# Antibody side chains against a plant HMA domain

The target is an HMA (heavy-metal-associated) domain-containing protein from Pentapetalae, a group of flowering plants; the sequence may cover just one domain. The site is a largely hydrophobic face of beta strands, with some polar side chains.

Target: MKQVIVFKVQMACGKSRVKARTVVAKACGVNSLALQGDDRIVVSGDGIDAAHLTYCLRKKVGHTDIISIMLMHQ

Starting antibody Fv: VH: QVQLVQSGAEVKKPGSSVKVSCKASGYISDAEIYSWVRQAPGQGLEWIGGILLVFNLINYNAKFQGRVTITVDKSTTTAYMELSSLRSEDTAVYFCARSDISKYGFGMDVWGQGTTVTVSS VL: DIQMTQSPSSLSASVGDRVTITCKASQSVFRALAWYQQKPGKAPKFLIYAASSLGSGVPDRFSGSGSGTDFTLTISSLQPEDFATYFCQQYLYSPETFGQGTKLEIK

A model of the two together, with the target as the first chain:
Amino acid sequence: MKQVIVFKVQMACGKSRVKARTVVAKACGVNSLALQGDDRIVVSGDGIDAAHLTYCLRKKVGHTDIISIMLMHQ
Amino acid sequence: QVQLVQSGAEVKKPGSSVKVSCKASGYISDAEIYSWVRQAPGQGLEWIGGILLVFNLINYNAKFQGRVTITVDKSTTTAYMELSSLRSEDTAVYFCARSDISKYGFGMDVWGQGTTVTVSS
Amino acid sequence: DIQMTQSPSSLSASVGDRVTITCKASQSVFRALAWYQQKPGKAPKFLIYAASSLGSGVPDRFSGSGSGTDFTLTISSLQPEDFATYFCQQYLYSPETFGQGTKLEIK
């Protein structure tokens, strides 16, 4: 299932923004990512485990919530 | 505040194509989706498709796949929808709409005024 | 595709009445639900997102509730400018789909 996910991630500094990029880029199923403003990450991909990615972002970066998600068929 | 201004009404014959434009005034960000929705006379709203600007990710309603093309010209801040092989049942008002996915999810918070497309022989 | 079914299809009410419109999804859309107001000859106007959050500039007499498959829009004290057709929309699954609309007539 293809997805677009928007995370809100607490990223206090440049190091946390780099770390957030790294966590998302390494996650299975991620095709594209972009940081938006101070605290948003937009992610597209296929078969992303959104709950697990949220957990990884919370553990390694900061407070994280899913703002929105859209699920797409091929 | 962003405003969306669409091109004028069109009268088309069956089998032809129509291309509707939607110009955004003000600043547009990559965190936006531009979607197309139509409304036949006396009918409800039907989602045609949209484009997520940050990834140029286009998604179409399968009902229109093969007949619709959605594009954006970022230099003029204008979205386009082209629908081909027109039929009488394509007669509708065509709206463009913006979603700010960082604020409102995929809800469409700004709408163009609509473009009436009439398909008749 | 997710079917969105609204009830009632139309209703008449007086200024000051409390009005409730319902929307039912054919499968769970969680809270990915928006409401729109449309007046004749005009584009839809954004009212509510995420089932219950008000859009910018929307009067607080409008409220939304629900999650999963069953949602409601409530106007706590109907005003003359609220005469319109109301649509729900799910935005969890592509294609995004709208309810058929509920026409609200004053008087």
């Amino acid at each position: 299932m293809k997805q677009v996910i928007v995370f809100k991630v607490q990223m206090a500094c440049g190091k946390s923004r780099v770390k957030a990029r790294t966590v998302v880029a390494k996650a299975c199923g991620v095709n594209s990512l972009a940081l938006q403003g101070d605290d948003r990450i937009v992610v597209s991909g296929d078969g992303i485990d959104a709950a697990h990615l949220t957990y990884c972002l919370r553990k390694k970066v900061g407070h994280t919530d899913i703002i929105s998600i859209m699920l797409m068929h091929q | 505040q962003v405003q969306l201004v669409q091109s004028g009404a069109e009268v088309k014959k069956p089998g032809s194509s129509v291309k509707v434009s939607c110009k955004a005034s003000g600043y547009i960000s990559d965190a936006e989706i531009y979607s197309w929705v139509r409304q036949a006379p006396g009918q409800g709203l039907e989602w045609i498709g949209g484009i997520l600007l940050v990834f140029n990710l286009i998604n179409y309603n399968a009902k229109f796949q093969g007949r619709v093309t959605i594009t954006v010209d970022k230099s003029t801040t204008t979205a386009y929808m082209e629908l081909s092989s027109l039929r009488s049942e394509d007669t509708a008002v065509y709206f463009c709409a913006r979603s700010d996915i960082s604020k409102y999810g995929f809800g469409m918070d700004v709408w163009g005024q609509g473009t009436t497309v009439t398909v008749s022989s | 595709d997710i079917q969105m079914t609204q009830s009632p299809s139309s209703l008449s009410a007086s200024v000051g009445d409390r009005v409730t419109i319902t929307c039912k999804a054919s499968q769970s859309v969680f809270r990915a639900l928006a409401w729109y107001q449309q007046k004749p000859g005009k584009a839809p106007k954004f009212l509510i997102y995420a089932a219950s959050s008000l859009g910018s500039g929307v009067p607080d007499r409008f409220s939304g509730s629900g999650s999963g498959t069953d949602f409601t829009l409530t106007i706590s004290s109907l005003q003359p400018e609220d005469f319109a057709t109301y649509f729900c929309q799910q935005y969890l699954y592509s294609p995004e789909t709208f309810g058929q609309g509920t026409k609200l007539e004053i008087k």

Structures and binding changes are computed, not measured, and reflect how a structure predictor rates each interface. Heavy- and light-chain residues carry H: and L:, target residues have no prefix, and numbering is sequential along each chain. Each mutant is made from and compared with the working design, the best so far.

## The heavy and light CDR3 loops

Mutant 1 is H:p.Ser102Leu. The serine lies against Arg40 and hydrogen-bonds to it through its backbone. Computed binding goes up, and the replacement is kept. Leucine preserves both interactions and also reaches Gln36, so its longer side chain probably buries more surface.

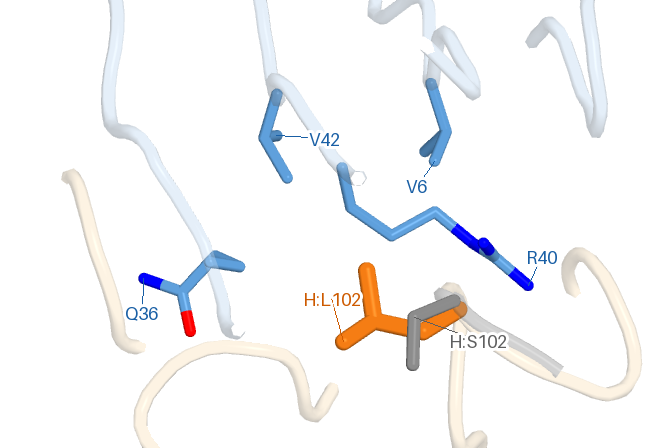
H:p.Ser102Leu near Gln36 and Arg40, with the old side chain gray, the new one orange and target residues blue. In every panel, a dashed line is a polar contact in that particular model; the text goes by what most predictions agree on, which may be fewer bonds.

Mutant 2 combines H:p.Phe106Lys, L:p.Tyr91His and L:p.Ser94Arg. H:Phe106 covers Val4, Ser68, Ile69 and Met70, while L:Tyr91 grazes Ile69 and Met70. L:Ser94 touches Met72 and shares a backbone hydrogen bond with Leu71. The modelled interaction gets much weaker. Lysine retains only Met70, histidine has no stable contact, and arginine shifts to His73 and Gln74. The backbone bonds to Leu71 and Arg40 disappear. Charge on a hydrophobic patch is a plausible cause, though no replacement is isolated.

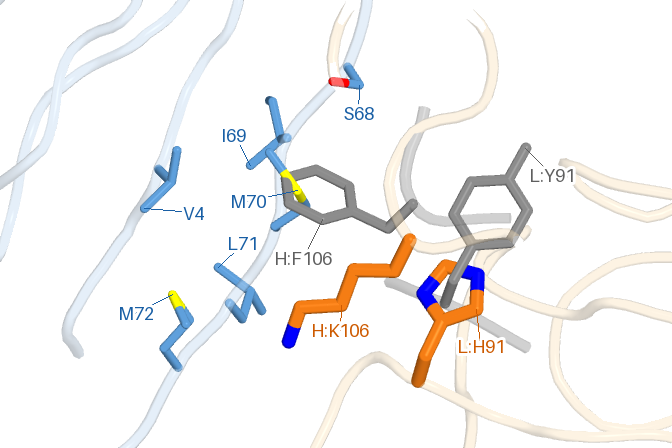
H:p.Phe106Lys and L:p.Tyr91His beside Val4 and the Ser68 to Met72 stretch.

Mutant 3 pairs H:p.Ile58Leu, at a position without lasting target contact, with L:p.Glu96Phe, where glutamate rests on Met70. The modelled interaction strengthens, and both replacements are carried forward. H:Leu58 stays off the target, and L:Phe96 meets Met70. A ring likely suits methionine better than a carboxylate does, but the gain belongs to the pair.

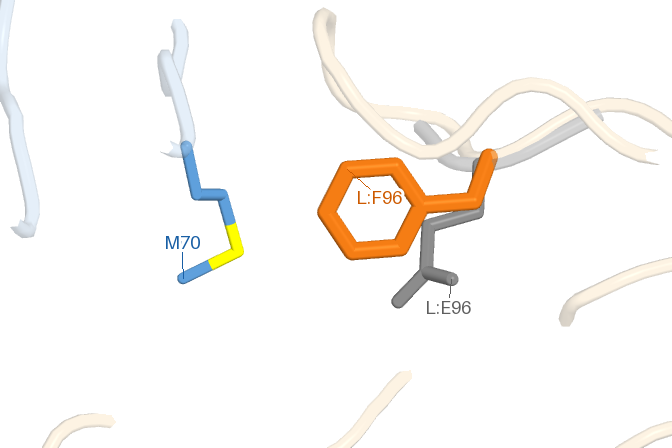
L:p.Glu96Phe next to Met70.

Mutant 4, L:p.Leu92Val, shortens a residue that leans on Leu71 and bonds to it backbone to backbone. Computed binding goes down, so leucine stays. Valine keeps the hydrogen bond but loses the packing, apparently for lack of reach.

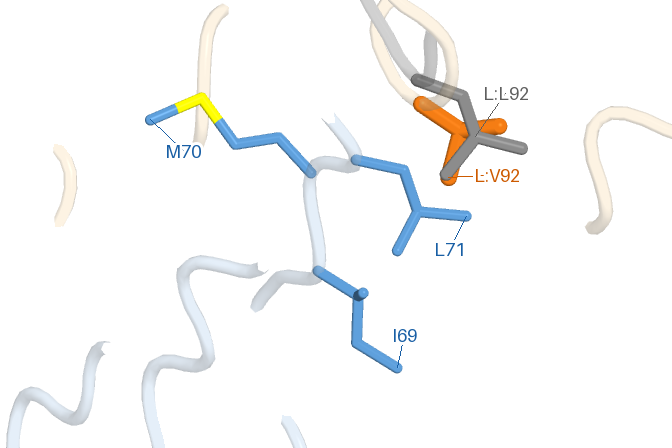
L:p.Leu92Val with Ile69, Met70 and Leu71.

## The heavy loops across the sheet

Mutant 5 carries H:p.Asp30Gly, H:p.Phe55Leu and H:p.Gly105Ala. H:Asp30 brushes Gln36, and H:Gly105 brushes Ser68. H:Phe55, in CDR-H2, spans Ser32 to Ala34 and Val42 to Ser44. Computed binding falls sharply. The glancing contacts persist, but leucine reaches only Leu33, Val42 and Ser44, which makes the missing ring the leading suspect.

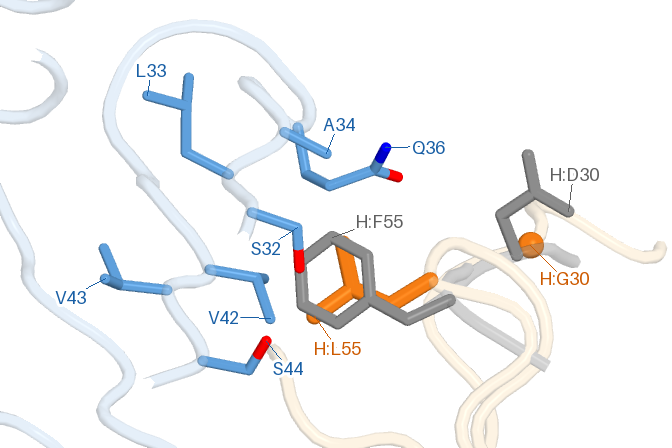
H:p.Phe55Leu and H:p.Asp30Gly with Ser32 to Ala34, Gln36 and Val42 to Ser44.

Mutant 6, H:p.Phe55Trp, enlarges the ring lying across those same strands. The modelled interaction gets weaker. Tryptophan loses Ala34 and gains no partner, suggesting that shape matters here as well as aromatic character.

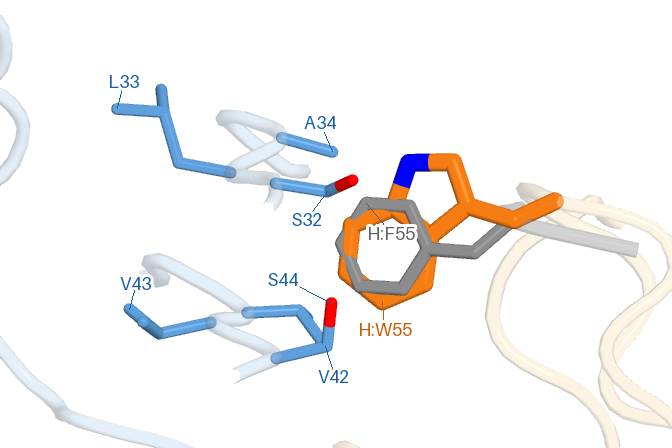
H:p.Phe55Trp over Ser32 to Ala34 and Val42 to Ser44.

Mutant 7 brings together H:p.Leu102Asp, H:p.Phe106Asn and L:p.Phe96Val. The old residues touch, respectively, Gln36 and Arg40, Val4 and Ser68 to Met70, and Met70 alone. A large drop in computed binding follows. Aspartate keeps Arg40 but loses Gln36, asparagine only skims Met70, and valine has no steady partner. Lost hydrophobic coverage probably outweighs any attraction between aspartate and Arg40.

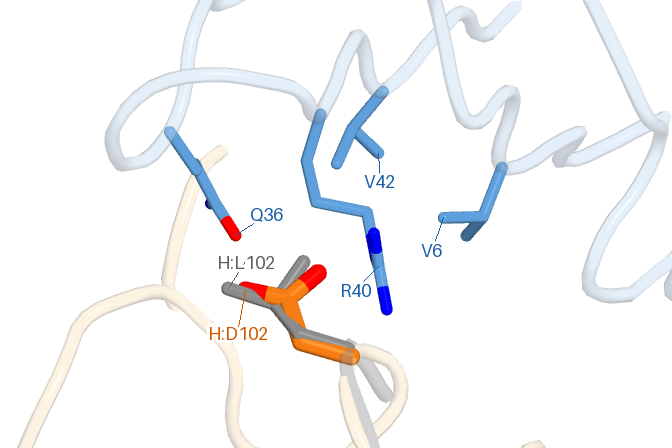
H:p.Leu102Asp among Val6, Gln36, Arg40 and Val42.

Mutant 8, H:p.Phe55Val, returns to the ring bridging the Leu33 and Val42 strands. The modelled interaction becomes far weaker. Valine touches only Ser44, although neighbouring H:Val54 picks up Gln36 and Val42. Too small a side chain seems to cost more here than too large a ring.

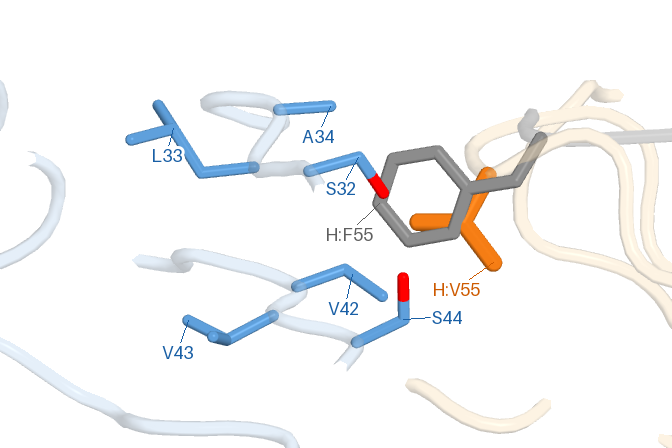
H:p.Phe55Val facing Ser32 to Ala34 and Val42 to Ser44.

Mutant 9 joins H:p.Leu52Met with H:p.Phe106Gln. Both old residues contact Val4, and the phenylalanine also covers Ser68 to Met70. Computed binding declines, leaving mutant 3 as the working design. Methionine keeps Val4 and adds Met70, while glutamine holds only Met70. Losing the ring is again the likely cost, perhaps cushioned by the methionine.

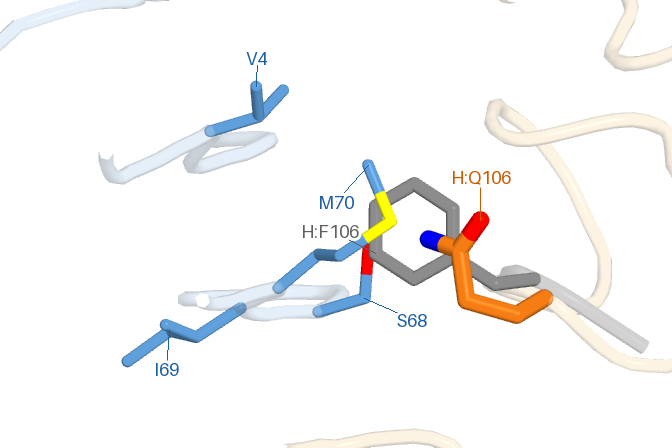
H:p.Phe106Gln with Val4, Ser68, Ile69 and Met70.

## Around Met70 and Val42

Mutant 10 is H:p.Ile33Tyr, in CDR-H1, where isoleucine makes no consistent target contact. Computed binding rises, and tyrosine enters the working design. It reaches Met70, presumably adding a favorable contact between an aromatic ring and the sulfur-containing side chain.

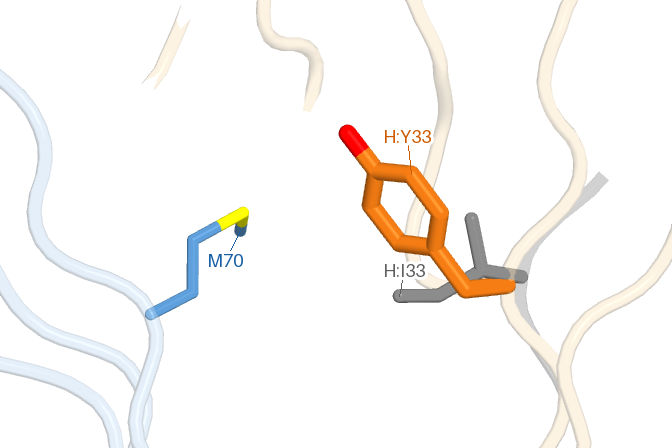
H:p.Ile33Tyr beside Met70.

Mutant 11 comprises H:p.Ala31Thr, H:p.Tyr33Ile and L:p.Leu92Trp. The alanine touches Gln36, the tyrosine Met70, and the leucine Ile69 and Leu71. The modelled interaction weakens greatly. Threonine and tryptophan keep those partners, but isoleucine gives up Met70. Elsewhere, new contacts form with Met72 and His73, while H:Leu102 loses its Arg40 bond, H:Phe106 leaves Val4 and L:Ser94 leaves Met72. Removing the tyrosine likely explains part of the drop, and added bulk may disturb the fit.

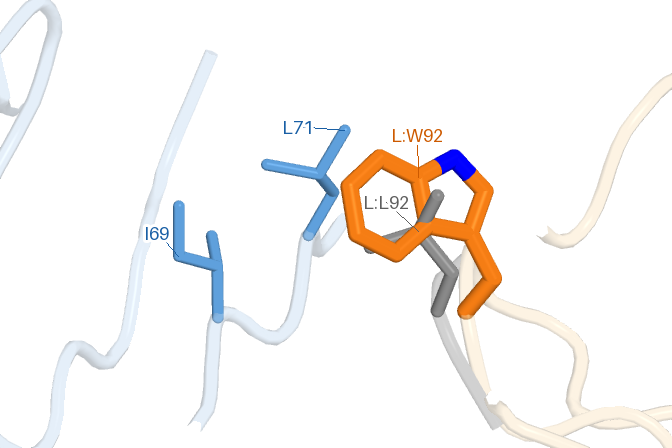
L:p.Leu92Trp against Ile69 and Leu71.

Mutant 12 has H:p.Phe55Trp, H:p.Ile101Gln and L:p.Phe96Ile. H:Phe55 spans its two strands, H:Ile101 sits on Val6 and Val42, and L:Phe96 meets Met70. Computed binding goes down steeply. Tryptophan again misses Ala34, glutamine makes only faint contacts, and isoleucine retains Met70. A polar group facing the valines may compound the cost seen with tryptophan alone.

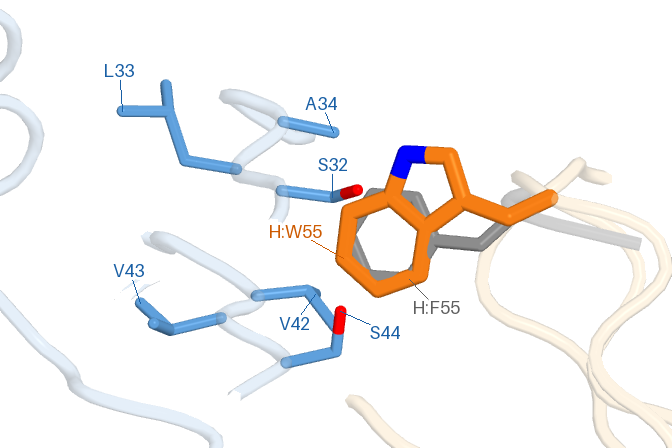
H:p.Phe55Trp with the strands bearing Leu33, Ala34, Val42 and Ser44.

## Near Gln36, Ser68 and His73

Mutant 13 combines H:p.Leu102His with L:p.Arg31Ile and L:p.Ala32Tyr. The leucine contacts Gln36 and Arg40, whereas neither CDR-L1 residue steadily engages the target. The modelled interaction gets stronger, and all three replacements are kept. Histidine preserves the old contacts and adds a hydrogen bond to Gln36, as does the backbone of H:Asp30. L:Tyr32 and H:Phe106 settle against Ser68, while L:Ile31 has no regular partner. Better polar pairing and wider coverage may both contribute.

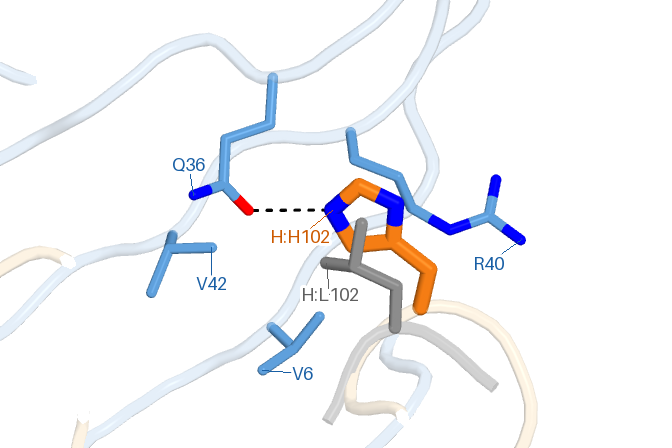
H:p.Leu102His near Val6, Gln36, Arg40 and Val42.

Mutant 14 applies L:p.Tyr32Leu and L:p.Phe96Tyr to rings touching Ser68 and Met70, respectively. Computed binding is much lower. Leucine contacts Ser68 and Ile69, and tyrosine keeps Met70 while bonding to the Leu71 backbone. These local contacts do not explain the result. H:Phe106 loses Val4 and L:Ser94 loses Met72, which may signal a shifted fit.

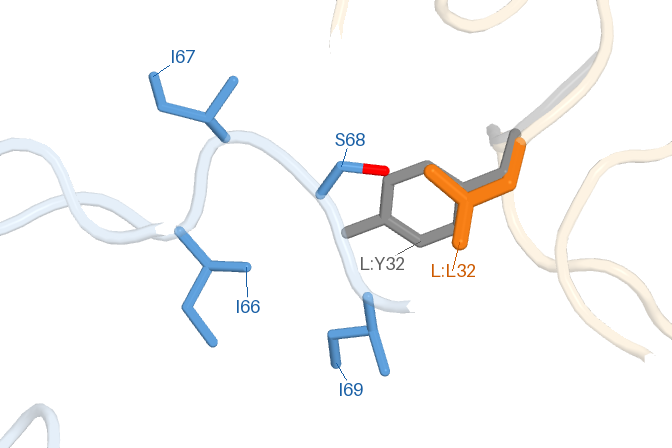
L:p.Tyr32Leu alongside Ile66 to Ile69.

Mutant 15, L:p.Tyr93Lys, replaces a ring resting on Leu71. Computed binding is essentially unchanged, and the working design keeps tyrosine. Lysine still touches Leu71 and adds a hydrogen bond to His73, but L:Leu92 loses Ile69 and L:Ser94 loses Met72. These effects may cancel.

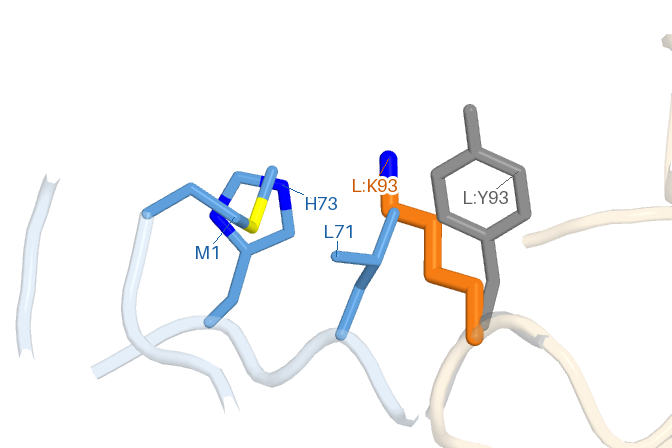
L:p.Tyr93Lys with Met1, Leu71 and His73.

## The whole interface

The best design overall is mutant 13, with a confidently modelled interface and far stronger computed binding than the start. It carries H:p.Ile33Tyr, H:p.Ile58Leu, H:p.Ser102His, L:p.Arg31Ile, L:p.Ala32Tyr and L:p.Glu96Phe.

Final Fv: VH: QVQLVQSGAEVKKPGSSVKVSCKASGYISDAEYYSWVRQAPGQGLEWIGGILLVFNLLNYNAKFQGRVTITVDKSTTTAYMELSSLRSEDTAVYFCARSDIHKYGFGMDVWGQGTTVTVSS VL: DIQMTQSPSSLSASVGDRVTITCKASQSVFIYLAWYQQKPGKAPKFLIYAASSLGSGVPDRFSGSGSGTDFTLTISSLQPEDFATYFCQQYLYSPFTFGQGTKLEIK

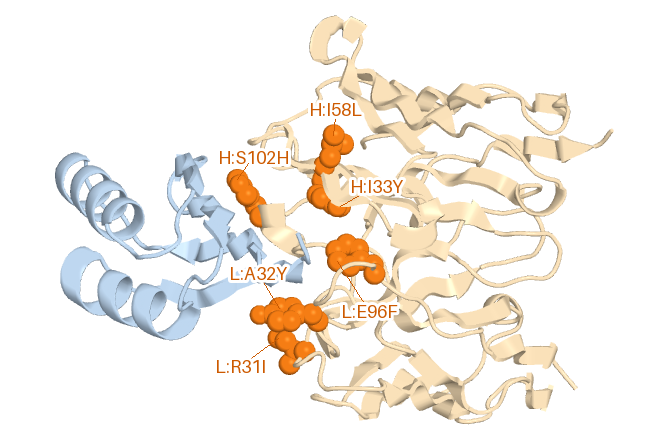
The final complex, with the target pale blue, the binder pale orange and side chains that differ from the start as orange spheres.

The predictions favor broad hydrophobic coverage of the strands. Single replacements support phenylalanine at H:55 across the Leu33 and Val42 strands, tyrosine at H:33 against Met70, and leucine at L:92 against Leu71. Combined replacements suggest, less directly, phenylalanine at H:106 and L:96 around Met70, isoleucine at H:101 over Val6 and Val42, and tyrosine at L:32 by Ser68.

They also favor a side chain at H:102 that reaches Gln36, such as leucine or histidine, with the backbone bonds from H:102 to Arg40 and from L:92 and L:94 to Leu71 intact. L:93 accepts tyrosine or lysine. The models argue against shrinking or enlarging H:Phe55, shortening L:Leu92, and probably against putting charged or amide side chains at H:106 or glutamine at H:101.